The most distinctive residue of the site was a proline on a helix of the target, a rigid, nonpolar knob set close to several arginines. The target was a DUF306 domain-containing protein from Verrucomicrobiota, and the binder was a 73-residue minibinder made of three helices. Every structure and outcome described here is a computed view of the interface, not a laboratory result.

Target sequence: MKTLLPLLTCAALALSLTACQTTMPARQFAEPASGWQTKTGQLAYTDGRMSLIGEVLVRYSKGGDFELTFTKAGGITLLSIRQDANFAQAEGPLARGRWSGTTAEAPARLKGWFQLRDKIVNGRRMTSIRHDAGEQSFTLRF

Starting binder sequence: DEEEEEEEEEEEILRIFLRAVESFEKNRRSMEYYLRQFERLARRTESPEIRYLLNFFIRILRQFLARAAAAAQ

Predicted structure:
């Protein structure tokens, strides 16, 4: 119940909206351009509580712009990510809605997902990438 | 502690959602059943955070069922 705030909290609500980046609008990201790389493949994800296999679509630029879409067979997107060097946005069931902010502020459930950016960009010629972040484990095959 | 309980509830809702997605491959009625359960829970919950999550998943399930119905004709 977050609607019972007293008079002082009207100002605090305004300040928390500017200070809390989990609810702020996403930073405007660069639009994809013809120089972006595109990769499609499969992703196996586990975090000790769930195991998911699906299709992944990745697009990125040499400037560090990054998009990732993880889709379950049958066409339901479970996670959609947009990122640059400092900022990130995620939406979908695995994000439990929509989240945006700096990558340092990301909730634990999203940190491993956001770390895939560097693994994929730095491994652009690799057909297989493995990444572990705490309990999260990712296996990508392109 | 209340925050930890909400995190566990949100995770359980996600697991049920993923089960609903998996069951659709076998039986559309199963996904419609889960959708009705989420709608019931969303009307009854007093937590704005849980209601937001349920409504988000309800929207996804409705969109998917509508797309599947169009494809099946």
């Amino acid at each position: 119940m977050k609607t019972l705030l007293p008079l002082l909290t009207c100002a605090a609500l305004a300040l928390s909206l500017t200070a809390c980046q989990t609810t702020m609008p996403a930073r405007q990201f660069a639009e994809p351009a013809s120089g972006w790389q595109t990769k499609t493949g499969q992703l196996a994800y586990t975090d000790g509580r769930m195991s998911l296999i699906g299709e992944v679509l990745v697009r990125y630029s040499k400037g560090g712009d990054f998009e990732l879409t993880f889709t379950k067979a049958g066409g339901i997107t479970l996670l959609s990510i947009r990122q640059d060097a400092n900022f990130a946005q995620a939406e979908g069931p695995l994000a439990r809605g929509r989240w945006s902010g700096t990558t340092a502020e990301a909730p634990a459930r999203l940190k491993g997902w956001f770390q895939l950016r560097d693994k994929i960009v730095n491994g652009r010629r690799m057909t297989s990438i493995r990444h572990d972040a705490g309990e999260q484990s990712f296996t990508l095959r392109f | 502690d209340e925050e930890e309980e909400e995190e566990e509830e949100e995770e359980e809702i996600l697991r049920i959602f993923l089960r609903a997605v998996e069951s659709f491959e076998k039986n559309r009625r199963s996904m419609e059943y889960y959708l009705r359960q989420f709608e019931r829970l969303a009307r009854r919950t007093e937590s704005p955070e849980i209601r937001y999550l349920l409504n988000f998943f309800i929207r996804i399930l409705r969109q998917f069922l509508a797309r599947a119905a169009a494809a099946a004709q």

The proline was the target's Pro93. In the starting design it was covered by binder residues Leu14 and Phe17 from helix 1 and Phe56, Phe57 and Ile60 from helix 3. Around this greasy center, the binder's Glu7 and Glu10 formed salt bridges with the target's Arg96, Glu7 also reached Arg109, and Glu11 paired with Arg49. Further along, the binder's Leu18, Val21 and Phe64 lay against target strand residues that included Leu52, Ile76 and Leu78. Each trial below changed the current lead, which at first was this starting design.

The first trial combined two mutations, Arg15 to Gln and Arg67 to Lys. The binder's Arg15, on helix 1, sat near the target's Arg49, a like charge; Arg67, near the end of helix 3, only grazed Gly74 and Gly75. The double variant of the binder was predicted to keep its affinity, and the lead was unchanged. Gln15 hydrogen-bonded to the backbone of Arg49, while Lys67 held no steady contact. Relieving the charge clash probably helped locally, but not enough to show overall.

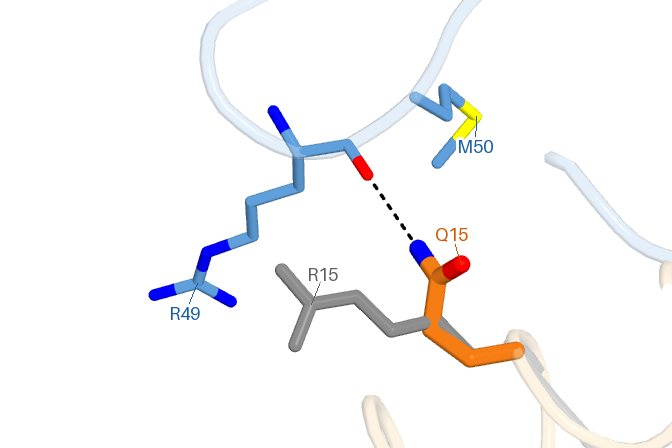
Arg15 to Gln on the binder, with the old side chain in gray, the new one in orange and the target's Arg49 and Met50 in blue. Throughout, dashed lines are the polar contacts of just the one model drawn; the text follows the consensus of the predictions, so the two can differ.

The next trial made three mutations to the starting design: Glu7 to Asp, Glu10 to Asp and Ile60 to Leu. Both glutamates paired with the target's Arg96, and Ile60 lay against Pro93. On this prediction, the triple change would make binding much weaker, so it was dropped. The model no longer placed the binder with confidence, leaving no contacts to compare. Aspartate keeps the charge but is shorter, which may have cost reach toward the arginines; the trial could not say which mutation mattered.

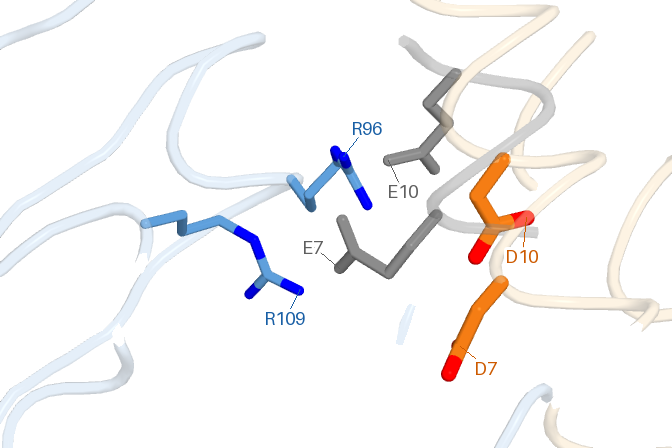
Glu7 to Asp and Glu10 to Asp on the binder, near the target's Arg96 and Arg109.

Phe64 to His was then tried alone. The binder's Phe64, on helix 3, covered the target's Gly74 and Ile76. The substitution was computed to be neutral with respect to affinity for the target, and the lead stayed as it was. His64 hydrogen-bonded to the backbone of Gly74 and rested on Gly75 and Ile76, while the binder's Glu25 came to lie against Ala73. The new polar contact perhaps offset the loss of a more greasy ring.

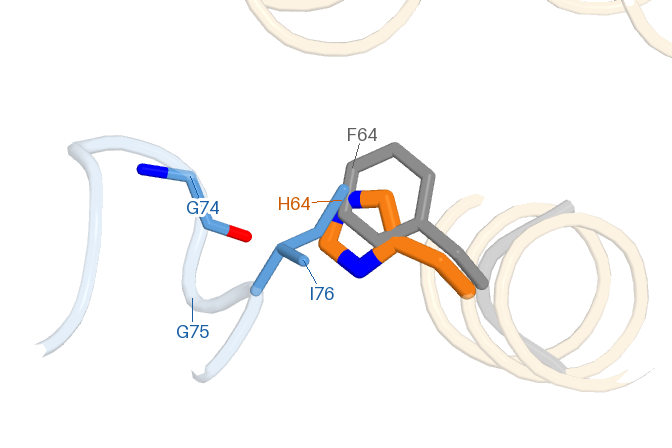
Phe64 to His on the binder, with the target's Gly74, Gly75 and Ile76.

Position 15 came up again with Arg15 to Trp, replacing the arginine that crowded the target's Arg49. Quick pass on Arg15 to Trp: predicted to be binding-neutral, with no change of lead. Trp15 settled against the target's Met50. A large aromatic side chain suits a methionine, yet this contact, like the glutamine's hydrogen bond, brought no visible gain, which suggests a tolerant position at the edge of the site.

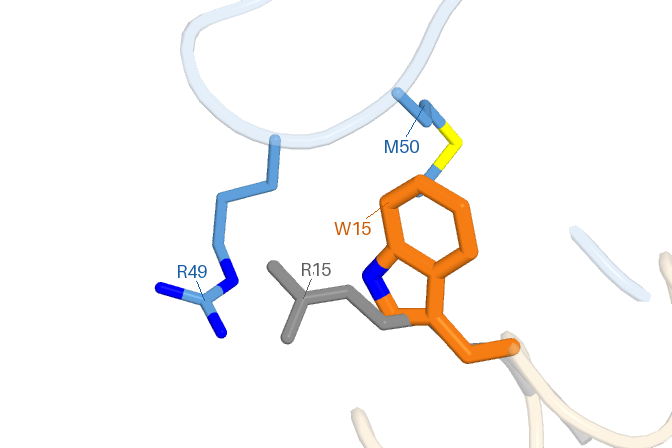
Arg15 to Trp on the binder, beside the target's Arg49 and Met50.

Two helix 1 mutations followed together, Glu10 to Trp and Phe17 to Tyr. Glu10 was salt-bridged to the target's Arg96, and Phe17 pressed on Pro93. The double variant of the binder was predicted to lose much of its affinity, and it was set aside. No reliable placement came out of the model. Trp10 gave up a negative charge facing an arginine, and Tyr17 brought a polar hydroxyl to a nonpolar contact; either could have contributed, and the pair could not be separated.

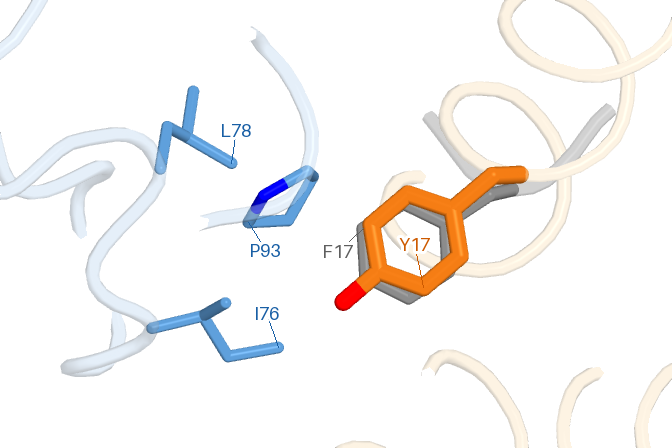
Phe17 to Tyr on the binder, laid onto the earlier design's pose, with the target's Ile76, Leu78 and Pro93.

The following trial paired Glu11 to Gln with Leu53 to Trp. Glu11 held a salt bridge with the target's Arg49, and Leu53, on helix 3, lay against Arg96. On this prediction, the two changes would make binding much weaker, and the starting design remained the lead. Again the binder had no dependable position. Gln11 could no longer form a salt bridge, and Trp53 was far bulkier than leucine, but the share of each was unresolved.

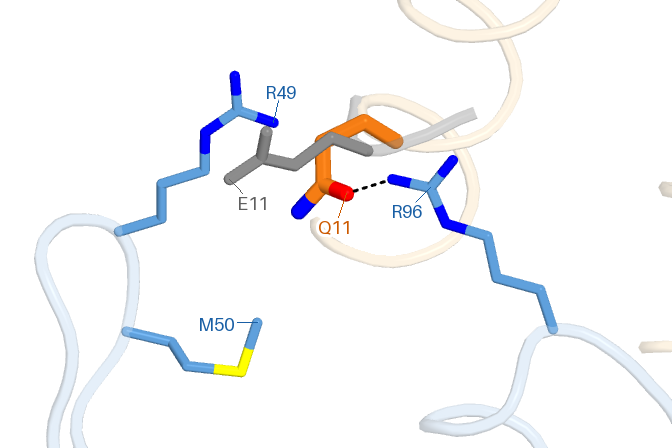
Glu11 to Gln on the binder, with the target's Arg49, Met50 and Arg96.

Glu10 to Pro was tested by itself, at the residue salt-bridged to the target's Arg96. The substitution was predicted to reduce affinity for the target, and the lead held. The interface could not be placed confidently. Proline is poorly tolerated inside a helix and has no charge to offer an arginine, so both the fold and the contact may have suffered.

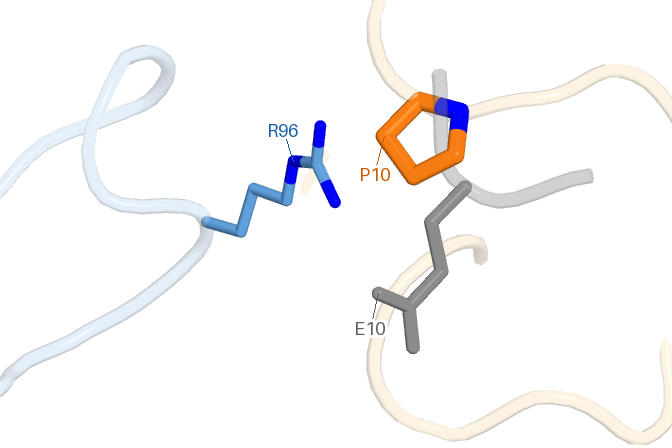
Glu10 to Pro on the binder, facing the target's Arg96.

Leu18 to Tyr and Arg67 to Thr came next. Leu18 filled a nonpolar patch formed by the target's Leu52 and Leu78, whereas Arg67 made only slight contact with Gly74 and Gly75. Quick pass on the pair: predicted to hurt binding badly, so neither was kept. The computed complex lost its defined arrangement. The larger, partly polar tyrosine was a likely misfit between leucines, although the change at position 67 was not ruled out.

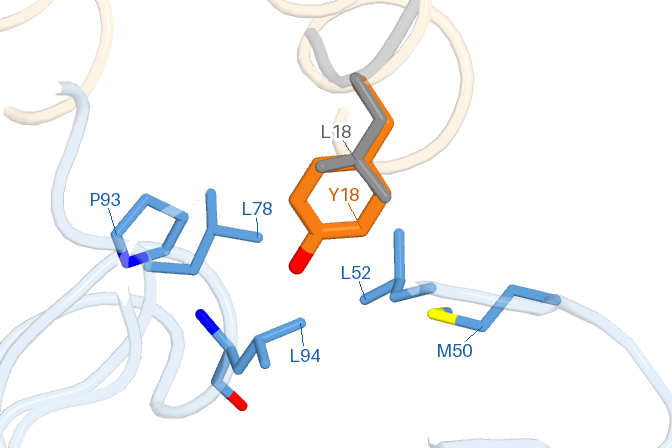
Leu18 to Tyr on the binder, laid onto the earlier design's pose, with the target's Met50, Leu52, Leu78, Pro93 and Leu94.

A triple change to the starting design followed: Glu7 to Asp, Arg15 to Gln and Phe56 to Tyr. Glu7 bridged the target's Arg96 and Arg109, Arg15 crowded Arg49, and Phe56 covered Gly92, Pro93 and Gly97. The triple variant of the binder was predicted to gain affinity and became the current lead, carrying all three mutations. Asp7 kept its bridge to Arg96, Gln15 hydrogen-bonded to the backbone of Arg49, and Tyr56 did the same with Gly92 while resting on Gly92 and Gly97. Tyrosine kept the aromatic ring and added a polar group, a plausible contributor; the gain belonged to the set.

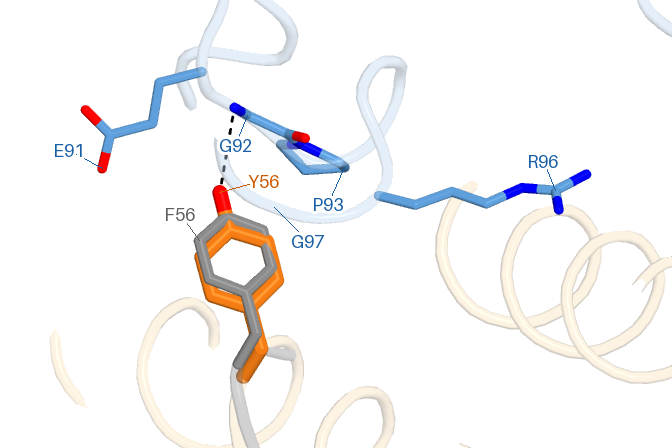
Phe56 to Tyr on the binder, with the target's Glu91, Gly92, Pro93, Arg96 and Gly97.

On that lead, Glu22 to Tyr and Tyr56 to Gln were combined. Glu22, on helix 1, had no steady contact, while Tyr56 held Gly92 and Gly97 of the target. On this prediction, the pair would make binding weaker, and it was not adopted. Tyr22 gained contacts with Leu52 and Lys72 and a hydrogen bond to the backbone of Ile53, but Gln56 merely skimmed Arg96 and Gly97. Losing the aromatic ring at position 56 may have outweighed the new contacts at 22.

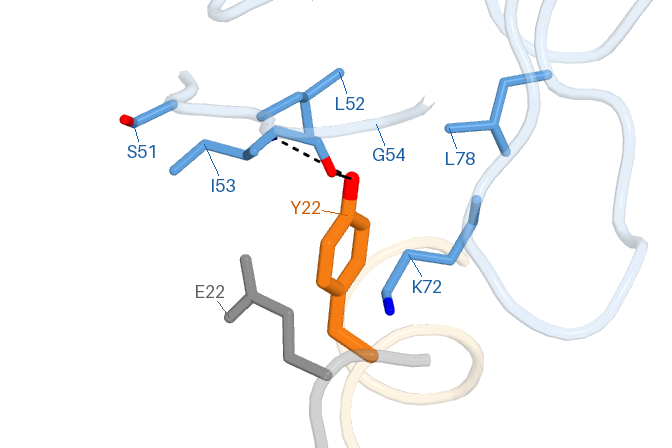
Glu22 to Tyr on the binder, with the target's Ser51, Leu52, Ile53, Gly54, Lys72 and Leu78.

Three mutations were then made at once: Gln15 to Glu, Leu53 to Val and Phe64 to Ile. Gln15 hydrogen-bonded to the backbone of the target's Arg49, Leu53 touched Arg96, and Phe64 covered Gly74, Gly75 and Ile76. The triple substitution was predicted to be neutral with respect to affinity for the target, leaving the lead in place. Glu15 barely met Arg49 and Met50, Val53 lost its steady contact, and Ile64 kept only Ile76. The binder's Tyr56 now lay on Arg96, which may have compensated, while Glu11 came near the like-charged Asp47.

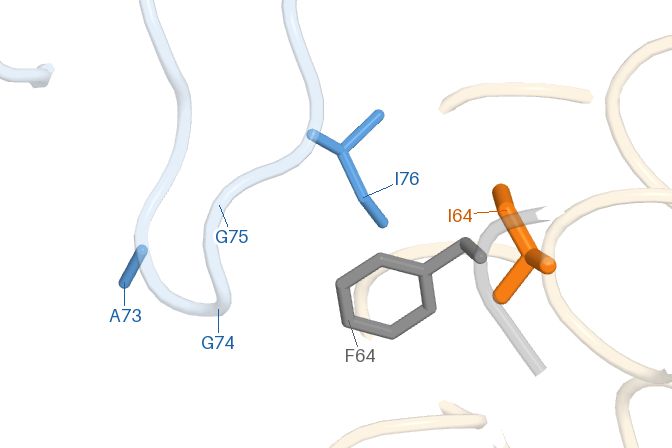
Phe64 to Ile on the binder, with the target's Ala73, Gly74, Gly75 and Ile76.

Phe17 to Val was a single mutation at a residue pressed against the target's Pro93. Quick pass on Phe17 to Val: predicted to hurt binding severely, and the lead was retained. No trustworthy pose remained. Valine is nonpolar but much smaller and lacks the aromatic ring, so it probably left the proline poorly covered.

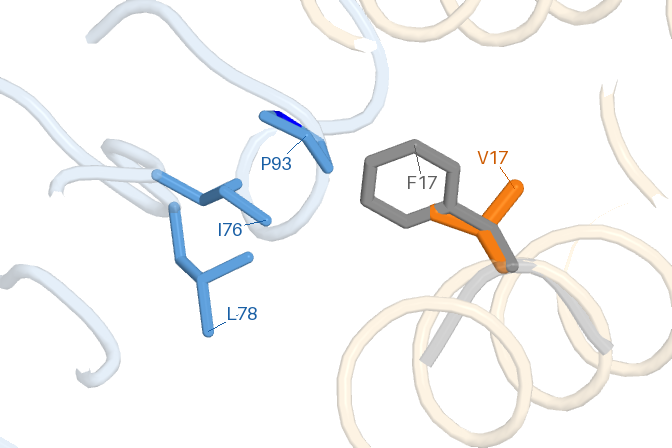
Phe17 to Val on the binder, with the target's Ile76, Leu78 and Pro93.

Glu10 to Gln, also made alone, altered the residue that both touched and salt-bridged the target's Arg96. This variant of the binder was predicted to gain affinity, and Gln10 joined the lead. It replaced the salt bridge with a hydrogen bond to Arg96 and kept its packing there, while Glu11 lost its bridge to Arg49. Glutamine matches glutamate in size and stays polar, which explains why it was tolerated; the contacts did not explain why it was better.

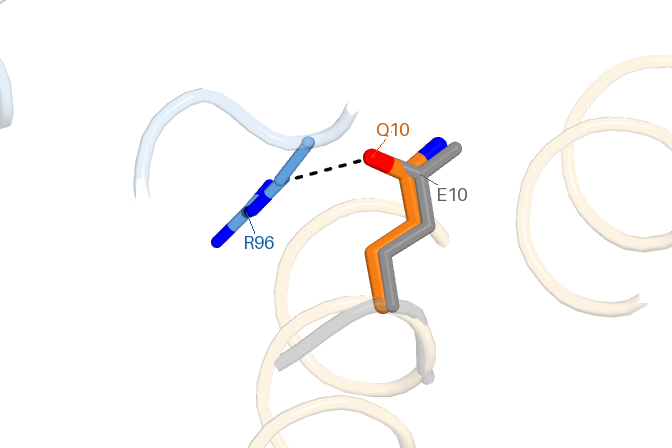
Glu10 to Gln on the binder, with the target's Arg96.

Next, Glu11 to Asp was paired with Phe64 to His. In the current lead, Glu11 lay on the target's Arg49 and bridged Arg96, and Phe64 covered Gly74 and Ile76. On this prediction, the two mutations would make binding weaker, and both were discarded. Asp11 bridged Arg49 instead of Arg96, the binder's Glu8 lost its own bridge to Arg49, and His64 kept only Ile76. The shorter acid may have disturbed the charge pairing, though the histidine may have contributed too.

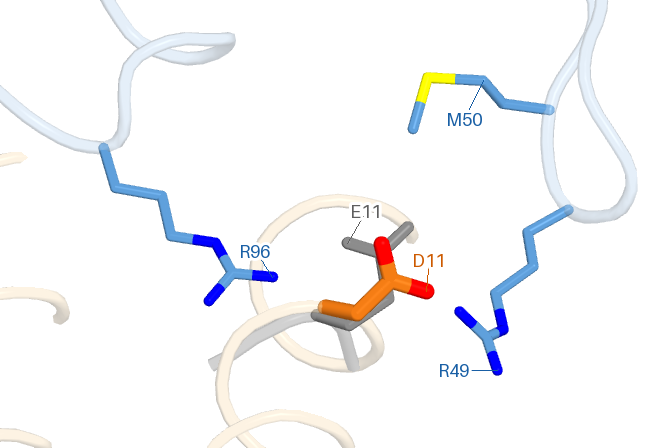
Glu11 to Asp on the binder, with the target's Arg49, Met50 and Arg96.

Glu22 to Gln and Ser23 to Gly were introduced together on helix 1. Glu22 brushed the target's Lys72, and Ser23 had no steady contact. The double substitution was predicted to enhance affinity for the target, and both changes entered the lead. Gln22 now lay against Lys72, while Gly23 remained without contact. This one modest contact was a thin explanation for the gain, and the two mutations were not separated.

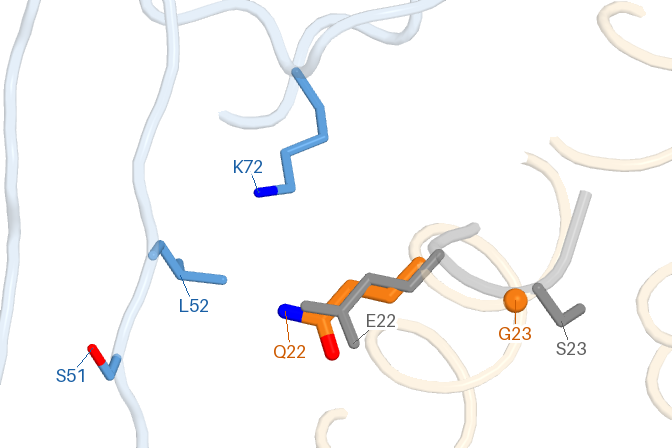
Glu22 to Gln and Ser23 to Gly on the binder, with the target's Ser51, Leu52 and Lys72.

Ser30 to Ala and Phe64 to His were tried next. Ser30, on helix 2, made no steady contact with the target, and Phe64 covered Gly74 and Ile76. Quick pass on the pair: predicted to hurt binding, with the lead unchanged. Ala30 touched nothing, and His64 kept Ile76 but not Gly74. The smaller, more polar ring probably covered this patch less well, though a contribution from position 30 could not be excluded.

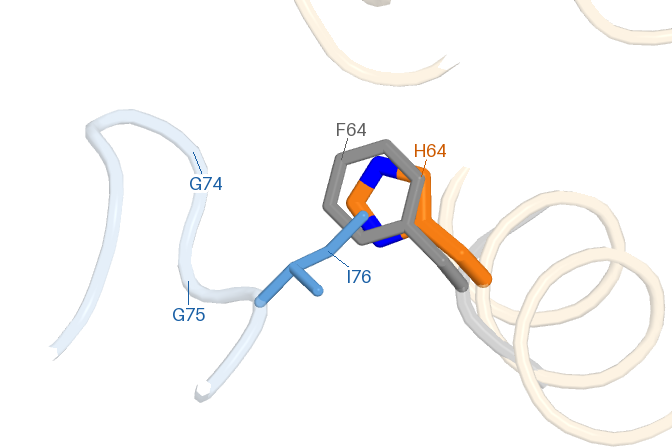
Phe64 to His on the binder, with the target's Gly74, Gly75 and Ile76.

Leu18 to Ile was combined with Ala68 to Val. Leu18 lay on the target's Met50, Leu52 and Leu78; Ala68, on helix 3, had no steady contact. The double variant of the binder was predicted to gain affinity, and both mutations were carried into the lead. Ile18 kept Leu52 and Leu78, the binder's Leu14 took up Met50, and Gln22 gained a hydrogen bond to the backbone of Ser51, while Tyr56 gave up Pro93. Isoleucine is as nonpolar as leucine and similar in size, which fits its acceptance here; the source of the gain was not isolated.

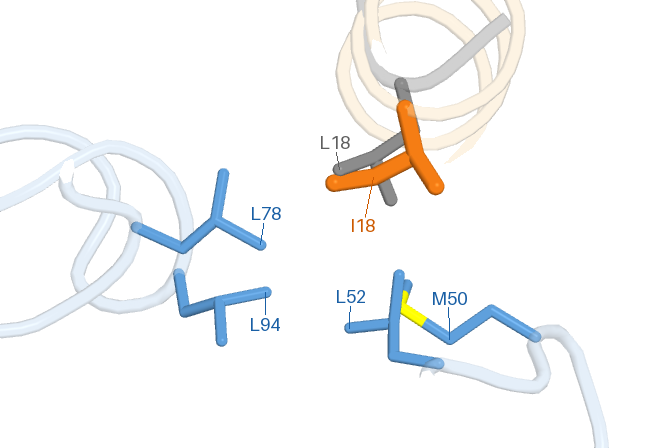
Leu18 to Ile on the binder, with the target's Met50, Leu52, Leu78 and Leu94.

This last lead was the best design overall, predicted to bind far better than the starting one. It carried Asp7, Gln10, Gln15, Ile18, Gln22, Gly23, Tyr56 and Val68.

Final binder sequence: DEEEEEDEEQEEILQIFIRAVQGFEKNRRSMEYYLRQFERLARRTESPEIRYLLNYFIRILRQFLARVAAAAQ

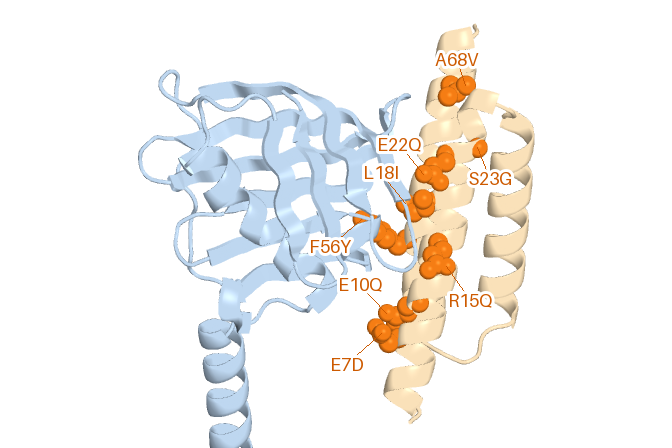
The whole final complex, with the target in pale blue, the binder in pale orange and the side chains that differ from the start as orange spheres.

Taken together, the predictions favored a binder with a greasy center and a polar, mostly acidic rim. At the center, the target's Pro93 wanted a large aromatic side chain from position 17: valine alone was predicted to be very damaging, and tyrosine failed in company with another change. Leu14, Phe57 and Ile60 also covered this proline in the final design, but 14 and 57 were never varied, and 60 only within a failed triple. Position 18 favored a branched nonpolar side chain against Leu52 and Leu78; tyrosine there was part of a failed pair.

Around Arg96, position 10 favored glutamine over glutamate, while proline was predicted to be harmful and aspartate and tryptophan appeared only in failed combinations. Position 11 was best left as glutamate, since its replacements appeared only in weaker variants, each with a second mutation. Aspartate at position 7 was acceptable in a successful set, despite its presence in an earlier failure. At position 56, tyrosine looked well suited to Gly92 and Gly97, and glutamine looked poor.

Phenylalanine was the safest choice at position 64: histidine was neutral alone in the starting design but accompanied losses later, and isoleucine was neutral within a triple. Position 15 was forgiving, and position 22 accepted glutamine near Lys72 and Ser51. The main things to avoid were shrinking the aromatic residue over Pro93, putting proline into the contacting helix, and assuming that every added contact improves predicted binding.